The residue to notice first in this site is its only histidine. It sits on a helical stretch with a glutamate from a nearby strand close by, so whatever faces it also has to get along with negative charge. The target is a DUF4440 domain-containing protein from Acinetobacter, and the binder is a 118-residue nanobody.

Target sequence: MNKELIEQFEQSRFQALLDQDYELFKHLCDPDLTYVHSSGKVDNLNQYFEKLQNNYYEYLKIDYKINKVQIFDELVLVYAHFNAELLIQKQPATLNNLILAVLKRNGDELKLLASQPTPIK

Starting binder: QVQLVESGGGLVQPGGSLRLSCVASGFTLSFSTMNWFRQAPGKEREFVAGVYFFDDYTYYADSVKGRFTVSRDDAKNTVYLQMNSLKPEDTGVYYCKRSDPRGFSSLWGQGTQVTVSS

Folding the sequences together gives this model.
Amino acid sequence: MNKELIEQFEQSRFQALLDQDYELFKHLCDPDLTYVHSSGKVDNLNQYFEKLQNNYYEYLKIDYKINKVQIFDELVLVYAHFNAELLIQKQPATLNNLILAVLKRNGDELKLLASQPTPIK
Amino acid sequence: QVQLVESGGGLVQPGGSLRLSCVASGFTLSFSTMNWFRQAPGKEREFVAGVYFFDDYTYYADSVKGRFTVSRDDAKNTVYLQMNSLKPEDTGVYYCKRSDPRGFSSLWGQGTQVTVSS
């Protein structure tokens, strides 16, 4: 496991959102995903996937900068700055968050297990 | 130095088949997520099909599932799009795209025209 693979994985999951490749996005997630939104609402994988497919969230632009990575045998922790322009229920919105992403490892294979934002005011 | 070149487009009758090719040069295609997009006249470019770099997982737009197949030939550094049961709605310019995981702009080919008409 190296940092380049982690960067490629994170870019792939965000590019899937931008291109609306939601089947790929789902493939990149662990079945037990916990996705926390900056509103405090918590989605599991099926709930978030359904919202994406129904255009509840529509990502228009994403800037993602990895600040720190911690690599363990079964997990990778990614600390990043996330900036996005999107539509939420067809209304323009922006996000500016510090994010902890937890990736589950199977060798060099990665899946998103959890995402926890802290909004920057 | 780095480029993608599509070929294999043409005029075909409804129900026919075409195979598009996308040849990569200047980089190794098998380490990149590769997508096909298409653009009909007067419409926005839309996703068609793709293949993920890590495990070769393939994914498709709903409008082409069961009719189109994406594949990769590492020896030829080429991605293919096999298009079967073509419909007039499939008409457009088809583009090959490399997703750049390091934050560079996506790399696009020049496109190949597919026309489905009787």

Residues are counted straight along each chain, so the binder numbers are not a standard antibody scheme. That histidine is His27 and the glutamate is Glu109. Around them the site offers helical leucines and glutamines, Ser12, Phe14, and the acids Asp19, Asp21 and Glu23. The starting nanobody met it mostly with aromatic side chains from CDR2 and parts of CDR3, while Lys97 formed a salt bridge with Asp19.

Both the structures and the binding effects below are computed; plausible as they look, nobody has measured them. Each candidate was compared with the parent, meaning the best design up to that point.

### D55G

When D55G was put into the binder, predicted affinity for the target fell, and by a large margin. The parent stayed as it was. Asp55, in CDR2, had hydrogen-bonded to the target's His27 while sitting close to Glu109, a like charge. Glycine has no side chain to make that hydrogen bond, which probably accounts for at least part of the loss. The model gave no trustworthy placement for the variant, so its new contacts can't be read.

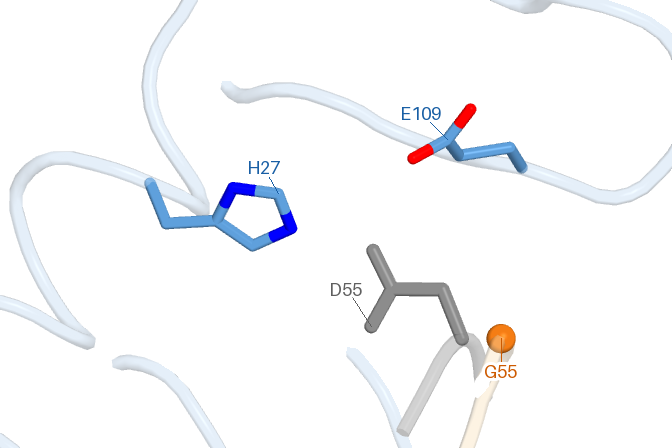
D55G beside the target's His27 and Glu109, with the old side chain in gray, the new one in orange and target residues in blue. Throughout, dashed lines are the polar contacts of just the one model drawn; the text counts only contacts that most of the models share.

### M34V+D55Q

Binding-wise, the M34V+D55Q variant was predicted to be improved, and it became the new parent. Gln55 kept the hydrogen bond to His27 but carries no charge, so it likely sits more easily near Glu109 than aspartate did. Residue 34, in CDR1, had no steady target contact before or after. The pose also shifted: Phe31 and Phe54 now packed against Gln8, and Tyr52 gained a hydrogen bond to Ser12, while Phe47 let go of Asp21, Phe53 of Gln8 and Phe54 of Asp108. With two substitutions and a shift, the gain can't be pinned on Gln55 alone.

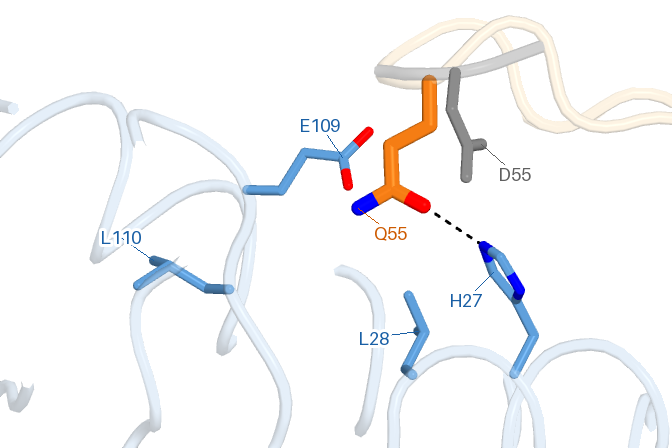
D55Q with the target's His27, Leu28, Glu109 and Leu110.

### F31M+F104P

Mutant F31M+F104P: predicted target binding diminished, a clear loss but not a collapse, and the parent was kept. In CDR1, Met31 still packed against the target's Gln8, as Phe31 had. In CDR3, Phe104 had been packing against Gln11, Phe14, Gln15, Leu18 and Ile62, and Pro104 held none of them steadily. Proline is smaller and has no aromatic ring, so it probably filled that greasy patch poorly. Tyr57 picked up Leu24, which evidently didn't make up the difference.

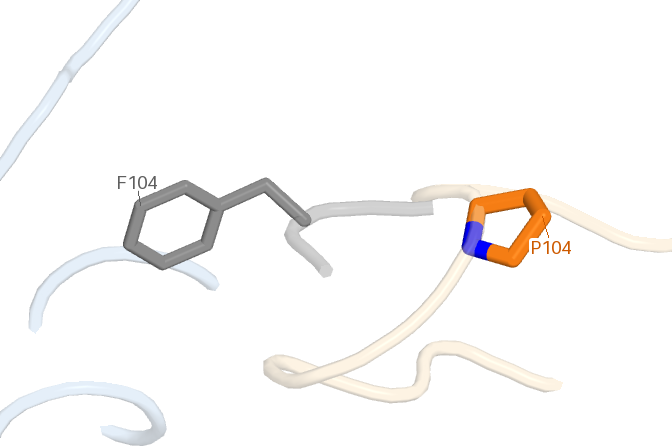
F104P, with the old binder laid onto the new pose; no target residue is close enough to be drawn.

### Y52N+S99Y

Should Y52N+S99Y be made, recognition of the target was predicted to deteriorate badly, so the parent stood. Tyr52, in CDR2, had hydrogen-bonded to Ser12 and packed against Ser12, Leu24 and Leu28. Ser99, in CDR3, had touched Gln15 and hydrogen-bonded to Asp19. Asparagine is smaller and more polar than tyrosine, a likely poor match for the two leucines, while Tyr99 is far bulkier than serine. No reliable pose came out, and this pair doesn't say which change mattered more.

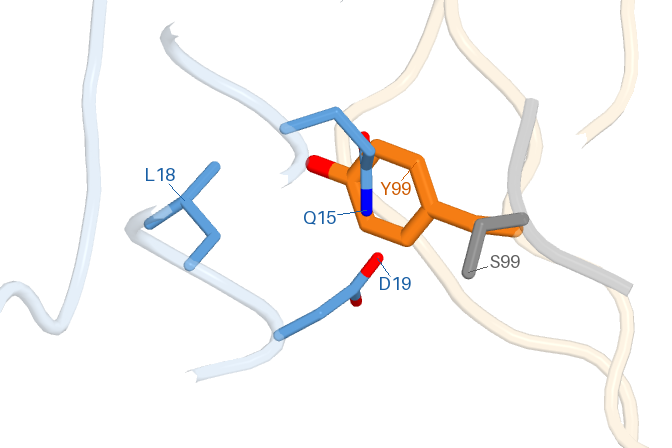
S99Y laid onto the earlier design's pose, with the target's Gln15, Leu18 and Asp19.

### N35K+S99G

On the entry for N35K+S99G: this variant was predicted to bind the target far less tightly than the parent, which was retained. On paper Lys35 looked attractive. Asn35, in CDR1, had one hydrogen bond to Asp21, and the lysine formed salt bridges with both Asp19 and Asp21. Gly99, though, lost serine's packing on Gln15 and its hydrogen bond to Asp19, as expected without a side chain. Elsewhere, Phe54 swapped Gln8 for Phe9, Gln55 reached the backbone of Leu110, Tyr57 hydrogen-bonded to Glu23, and Pro101 lost Ser12. These contacts don't explain so large a drop.

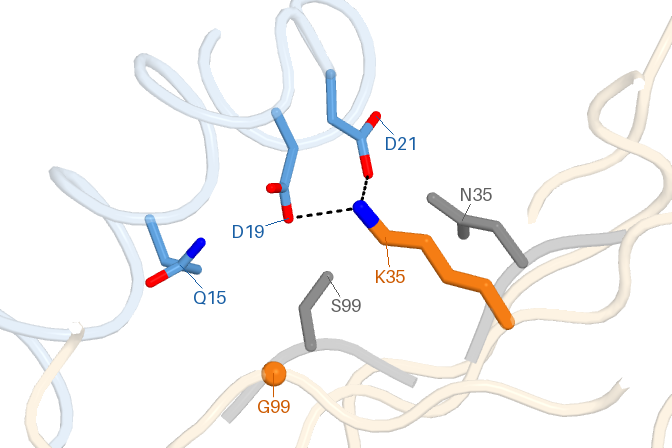
N35K+S99G with the target's Gln15, Asp19 and Asp21.

### Y52N

The predicted binding call for Y52N against the target was a loss, and a large one; the parent didn't change. This is the tyrosine change from the earlier pair, now on its own. Tyr52's hydrogen bond to Ser12 and its packing against Ser12, Leu24 and Leu28 were all at stake, and the variant again had no dependable pose. The likely reason is that asparagine has no aromatic ring to cover the leucines. Whether S99Y did harm of its own remains open.

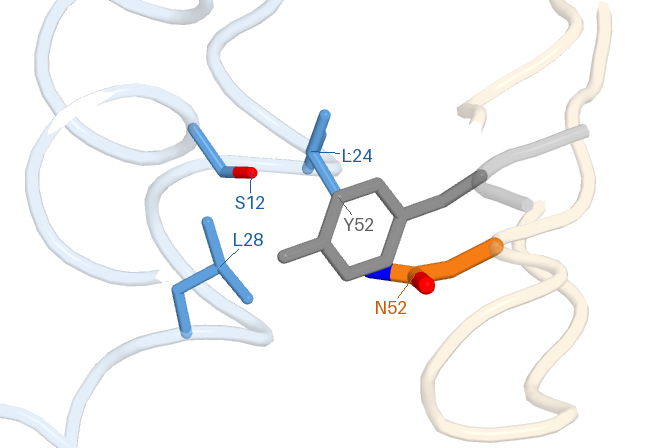
Y52N with the target's Ser12, Leu24 and Leu28.

### F104D

When F104D went into the binder, predicted affinity for the target fell sharply, and the parent was kept. Phe104's whole set of contacts, with Gln11, Phe14, Gln15, Leu18 and Ile62, disappeared, and Asp104 made no steady replacement. A charged carboxylate is probably a bad guest beside phenylalanine, leucine and isoleucine. Because this was a single substitution, the loss belongs to position 104.

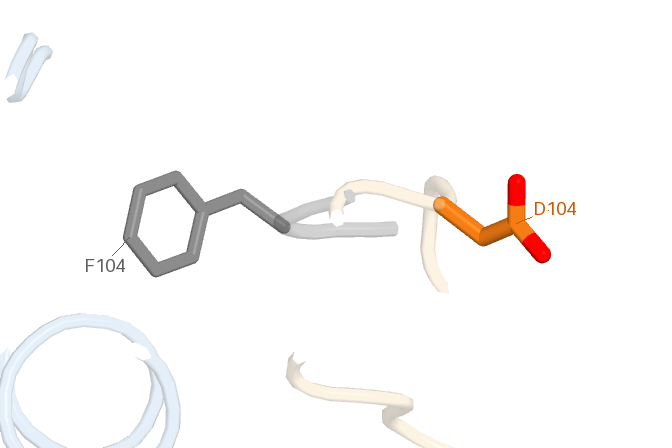
F104D, with the old binder laid onto the new pose; no target residue is close enough to be drawn.

### Y52N+Q55H

Binding-wise, the Y52N+Q55H variant was predicted to be severely impaired, and the parent stayed in place. Tyr52 had its usual role against Ser12, Leu24 and Leu28, and Gln55 was hydrogen-bonded to His27. Neither new side chain could be placed with confidence. Y52N alone had already cost a great deal, presumably through the lost ring, so this result says almost nothing about histidine at position 55.

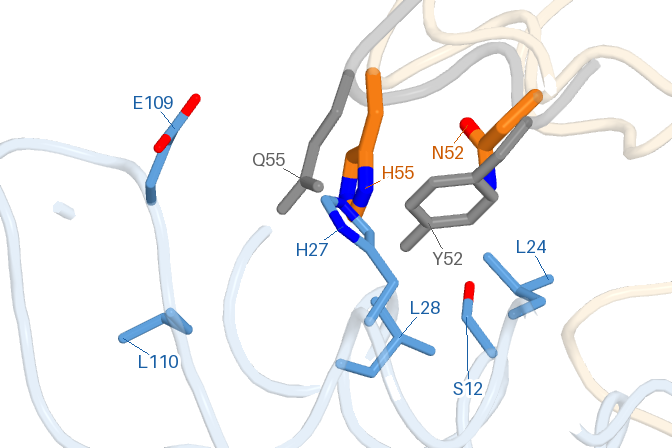
Y52N+Q55H laid onto the earlier design's pose, with the target's Ser12, Leu24, His27, Leu28, Glu109 and Leu110.

### P101Q

Mutant P101Q: predicted target binding diminished heavily, leaving the parent unchanged. Pro101, in CDR3, had packed against Gln11 and Ser12; Gln101 kept only Ser12. Glutamine is more flexible and more polar than proline, which may have weakened the fit. Still, one lost contact is a thin explanation for a fall this big.

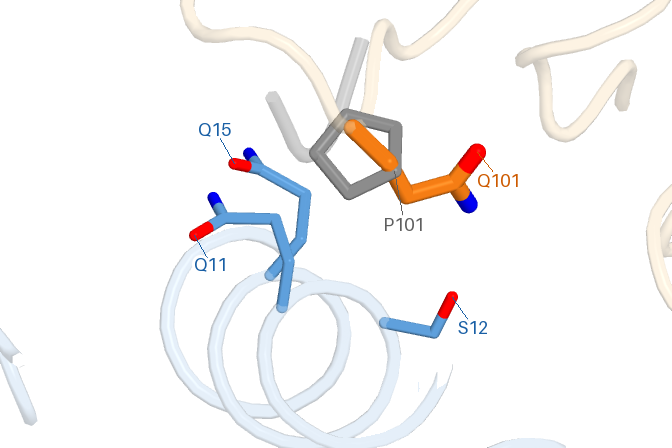
P101Q with the target's Gln11, Ser12 and Gln15.

### Y59R+F104R

Should Y59R+F104R be made, recognition was predicted to deteriorate by a large margin, so the parent held. Tyr59, in CDR2, had hydrogen-bonded to Asp21 and packed against Asp21, Glu23 and Leu24. Arginine there might have seemed a natural partner for two acids. Arg104, however, would have put a positive charge where Phe104 met Phe14, Leu18 and Ile62, likely an unfavorable trade. There was no confident placement, and Y59R can't be judged separately.

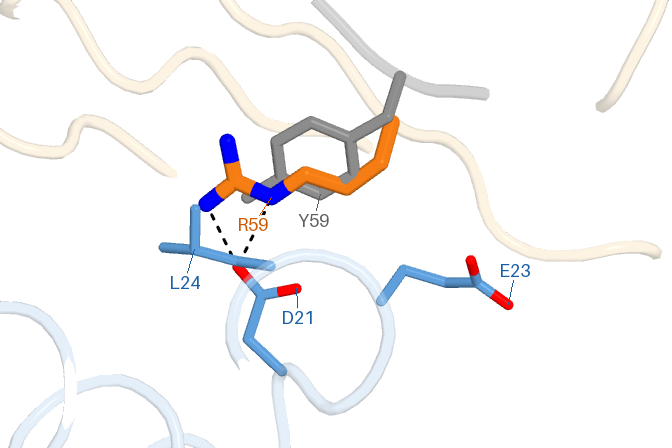
Y59R with the target's Asp21, Glu23 and Leu24.

### Y57N+S105R

On the entry for Y57N+S105R: this variant was predicted to bind the target much less tightly than the parent, which remained. Tyr57, in CDR2, had packed against His27, and Ser105, in CDR3, had hydrogen-bonded to Gln15 through its backbone. Asparagine gives up the aromatic ring that faced the histidine, and arginine is much larger than serine, so either could plausibly have hurt. The model had no trustworthy pose to settle it.

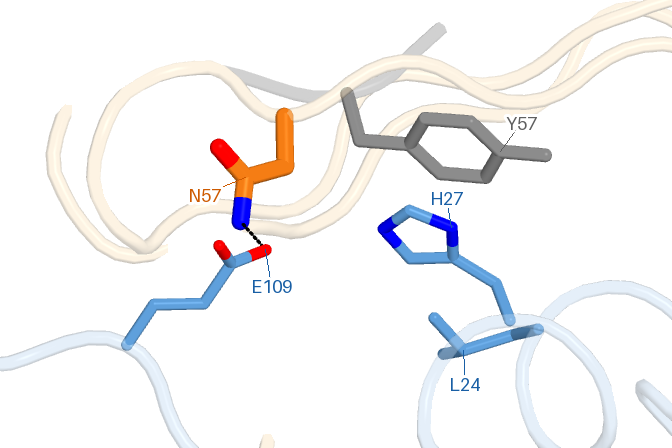
Y57N with the target's Leu24, His27 and Glu109.

### D56N

The predicted binding call for D56N against the target was no change, and the substitution was not carried forward. Asp56 is in CDR2, right beside Gln55, but it had no steady contact with the target, and neither did Asn56. Removing its charge probably mattered little because the side chain wasn't engaged.

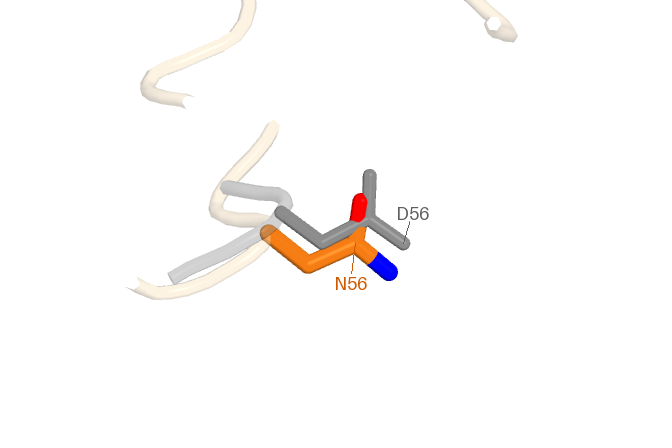
D56N; no target residue is close enough to be drawn.

### F54Q+Y59N

When F54Q+Y59N was put into the binder, predicted affinity for the target fell steeply, and the parent was kept. Phe54, in CDR2, had packed against Gln8, while Tyr59 had held Asp21, Glu23 and Leu24. Both aromatic rings were replaced by polar amides, which likely cost packing. The variant's pose was unreliable, and the two effects can't be separated.

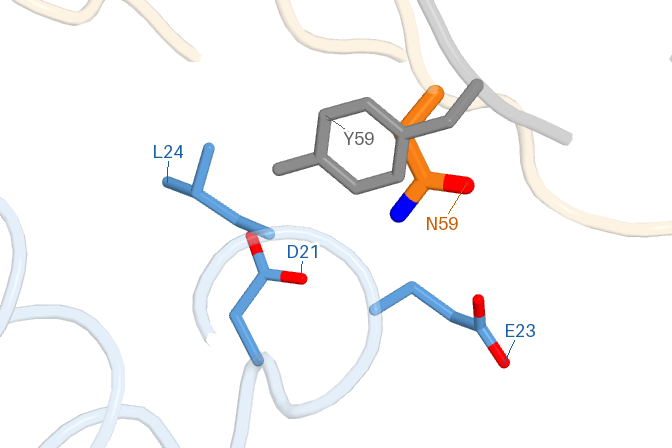
Y59N with the target's Asp21, Glu23 and Leu24.

### F31M+Y57E

Binding-wise, the F31M+Y57E variant was predicted to be greatly impaired; the parent stayed. Phe31 had packed on Gln8 and Tyr57 on His27. Glutamate might have appealed to a histidine, but it loses the ring and brings negative charge into a site already rich in acids, a probable liability. No dependable pose emerged, and F31M was present too, so the blame isn't settled.

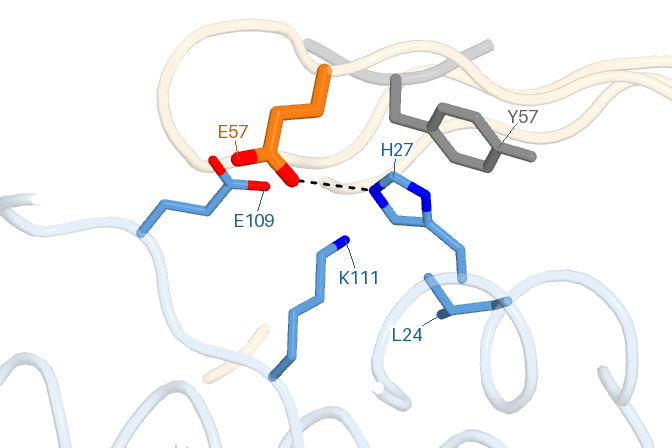
Y57E with the target's Leu24, His27, Glu109 and Lys111.

### F54L+G103D

Mutant F54L+G103D: predicted target binding was enhanced, and this became the new parent. Leu54 packed against Gln8 just as Phe54 had. Position 103, in CDR3, had no steady target contact as glycine or as aspartate. Leucine is smaller but still nonpolar, which may be why the spot tolerated it. The contacts don't explain the gain itself, nor which substitution earned it.

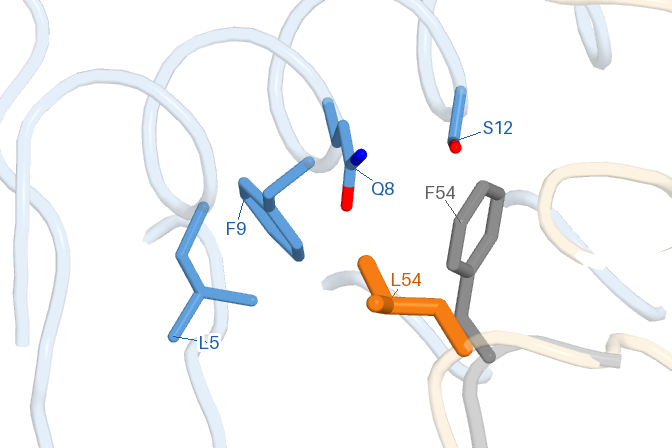
F54L with the target's Leu5, Gln8, Phe9 and Ser12.

### T33I

Should T33I be made, recognition of the target was predicted to improve, and the substitution was carried into a new parent. Thr33, in CDR1, had packed against Leu24. Ile33 kept that contact and added Gln15, while the backbone of Pro101 gained a hydrogen bond to Gln11. Isoleucine is larger and greasier than threonine, so it probably covers the leucine better. As a lone substitution, it gets the credit.

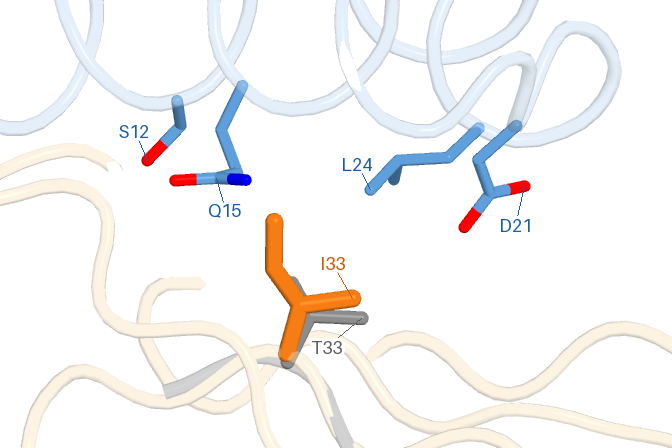
T33I with the target's Ser12, Gln15, Asp21 and Leu24.

### Y59F+P101L

On the entry for Y59F+P101L: this variant was predicted to bind the target far less tightly than the parent, which was kept. Phe59 still packed on Asp21 and Leu24 but lost Glu23 and, having no hydroxyl, the hydrogen bond to Asp21. Leu101 kept Ser12 but lost Gln11 and Gln15, along with the backbone hydrogen bond to Gln11. Leu54 also lost Leu5, and Phe104 lost Gln15. New hydrogen bonds from Ser99 to Gln15 and from the backbone of Asp103 to Gln11 didn't compensate. The shares of the two substitutions are unknown.

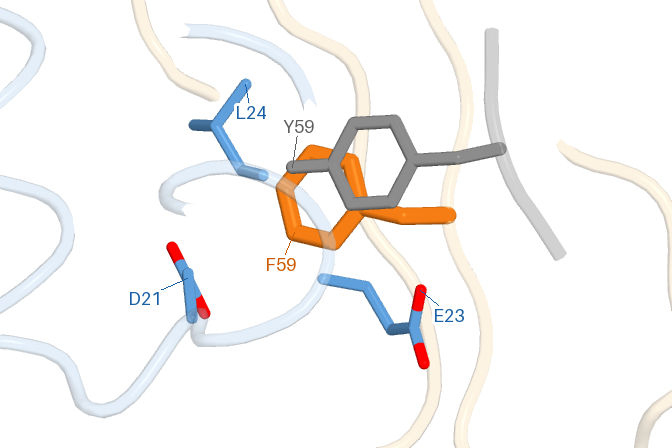
Y59F with the target's Asp21, Glu23 and Leu24.

### D100W+F104M

The predicted binding call for D100W+F104M against the target was a loss, plain rather than drastic, and the parent stood. Asp100, in CDR3, had only grazed Gln15, and Trp100 did no more. Met104 kept Gln11, Gln15 and Leu18 but lost Phe14 and Ile62, perhaps because it lacks phenylalanine's ring. Arg102 gained a salt bridge with the target's Glu4, while Pro101's backbone lost Gln11.

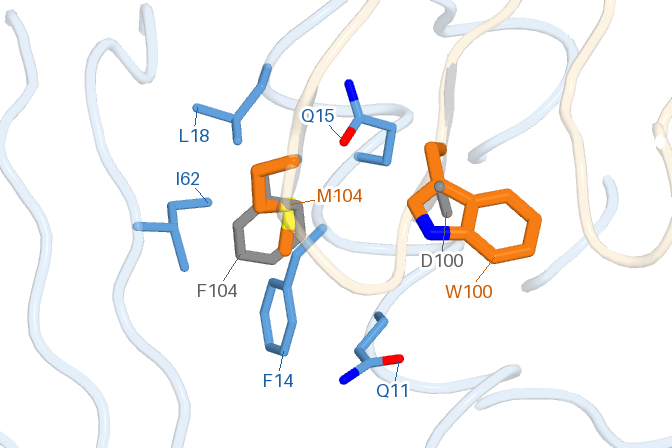
D100W+F104M with the target's Gln11, Phe14, Gln15, Leu18 and Ile62.

### Where it ended up

The best design overall was the T33I candidate, which carries T33I, M34V, F54L, D55Q and G103D relative to the start. It was predicted to bind far better than the starting nanobody, with a confidently modelled interface.

Final binder: QVQLVESGGGLVQPGGSLRLSCVASGFTLSFSIVNWFRQAPGKEREFVAGVYFLQDYTYYADSVKGRFTVSRDDAKNTVYLQMNSLKPEDTGVYYCKRSDPRDFSSLWGQGTQVTVSS

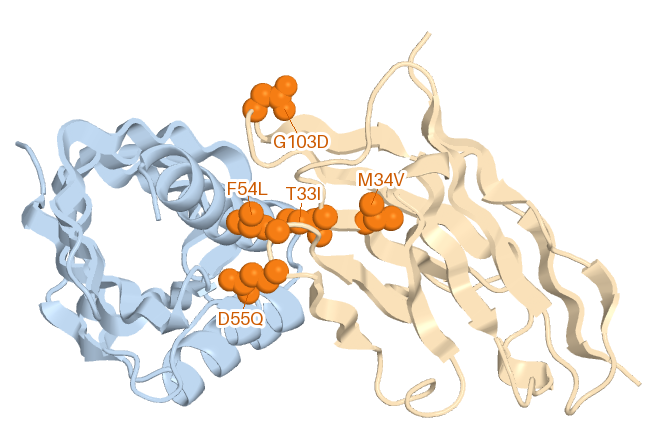
The whole final complex, target in pale blue and binder in pale orange, with the side chains that differ from the start shown as orange spheres.

### What this target wants from a binder

The predictions favor a large aromatic at 104, set against Phe14, Leu18 and Ile62. Aspartate failed there alone, and proline, arginine and methionine all sat in losing pairs. They also favor tyrosine at 52, where a ring covers Leu24 and Leu28 and a hydrogen bond reaches Ser12. Asparagine was a large loss there by itself.

Facing His27, position 55 wants a side chain that can hydrogen-bond, preferably without negative charge so close to Glu109. Glycine was clearly poor, and glutamine arrived in a winning pair. Position 33 rewards a greasy, branched side chain over Leu24. Keep proline at 101, since glutamine failed alone and leucine failed in company.

Tyrosines at 57 and 59 look worth keeping, as does Ser99 near Asp19, though every change there came with a partner. Position 54 accepted leucine in a winning pair and had glutamine in a losing one, which hints at a nonpolar preference. Lys97 pairs with Asp19 and was never varied. Position 56 seems indifferent to losing its charge.

What to avoid is charge in the greasy patch under 104 and small polar replacements for the CDR2 tyrosines. Don't assume, either, that adding positive charge near the acids will pay: N35K made its salt bridges and its pair still lost.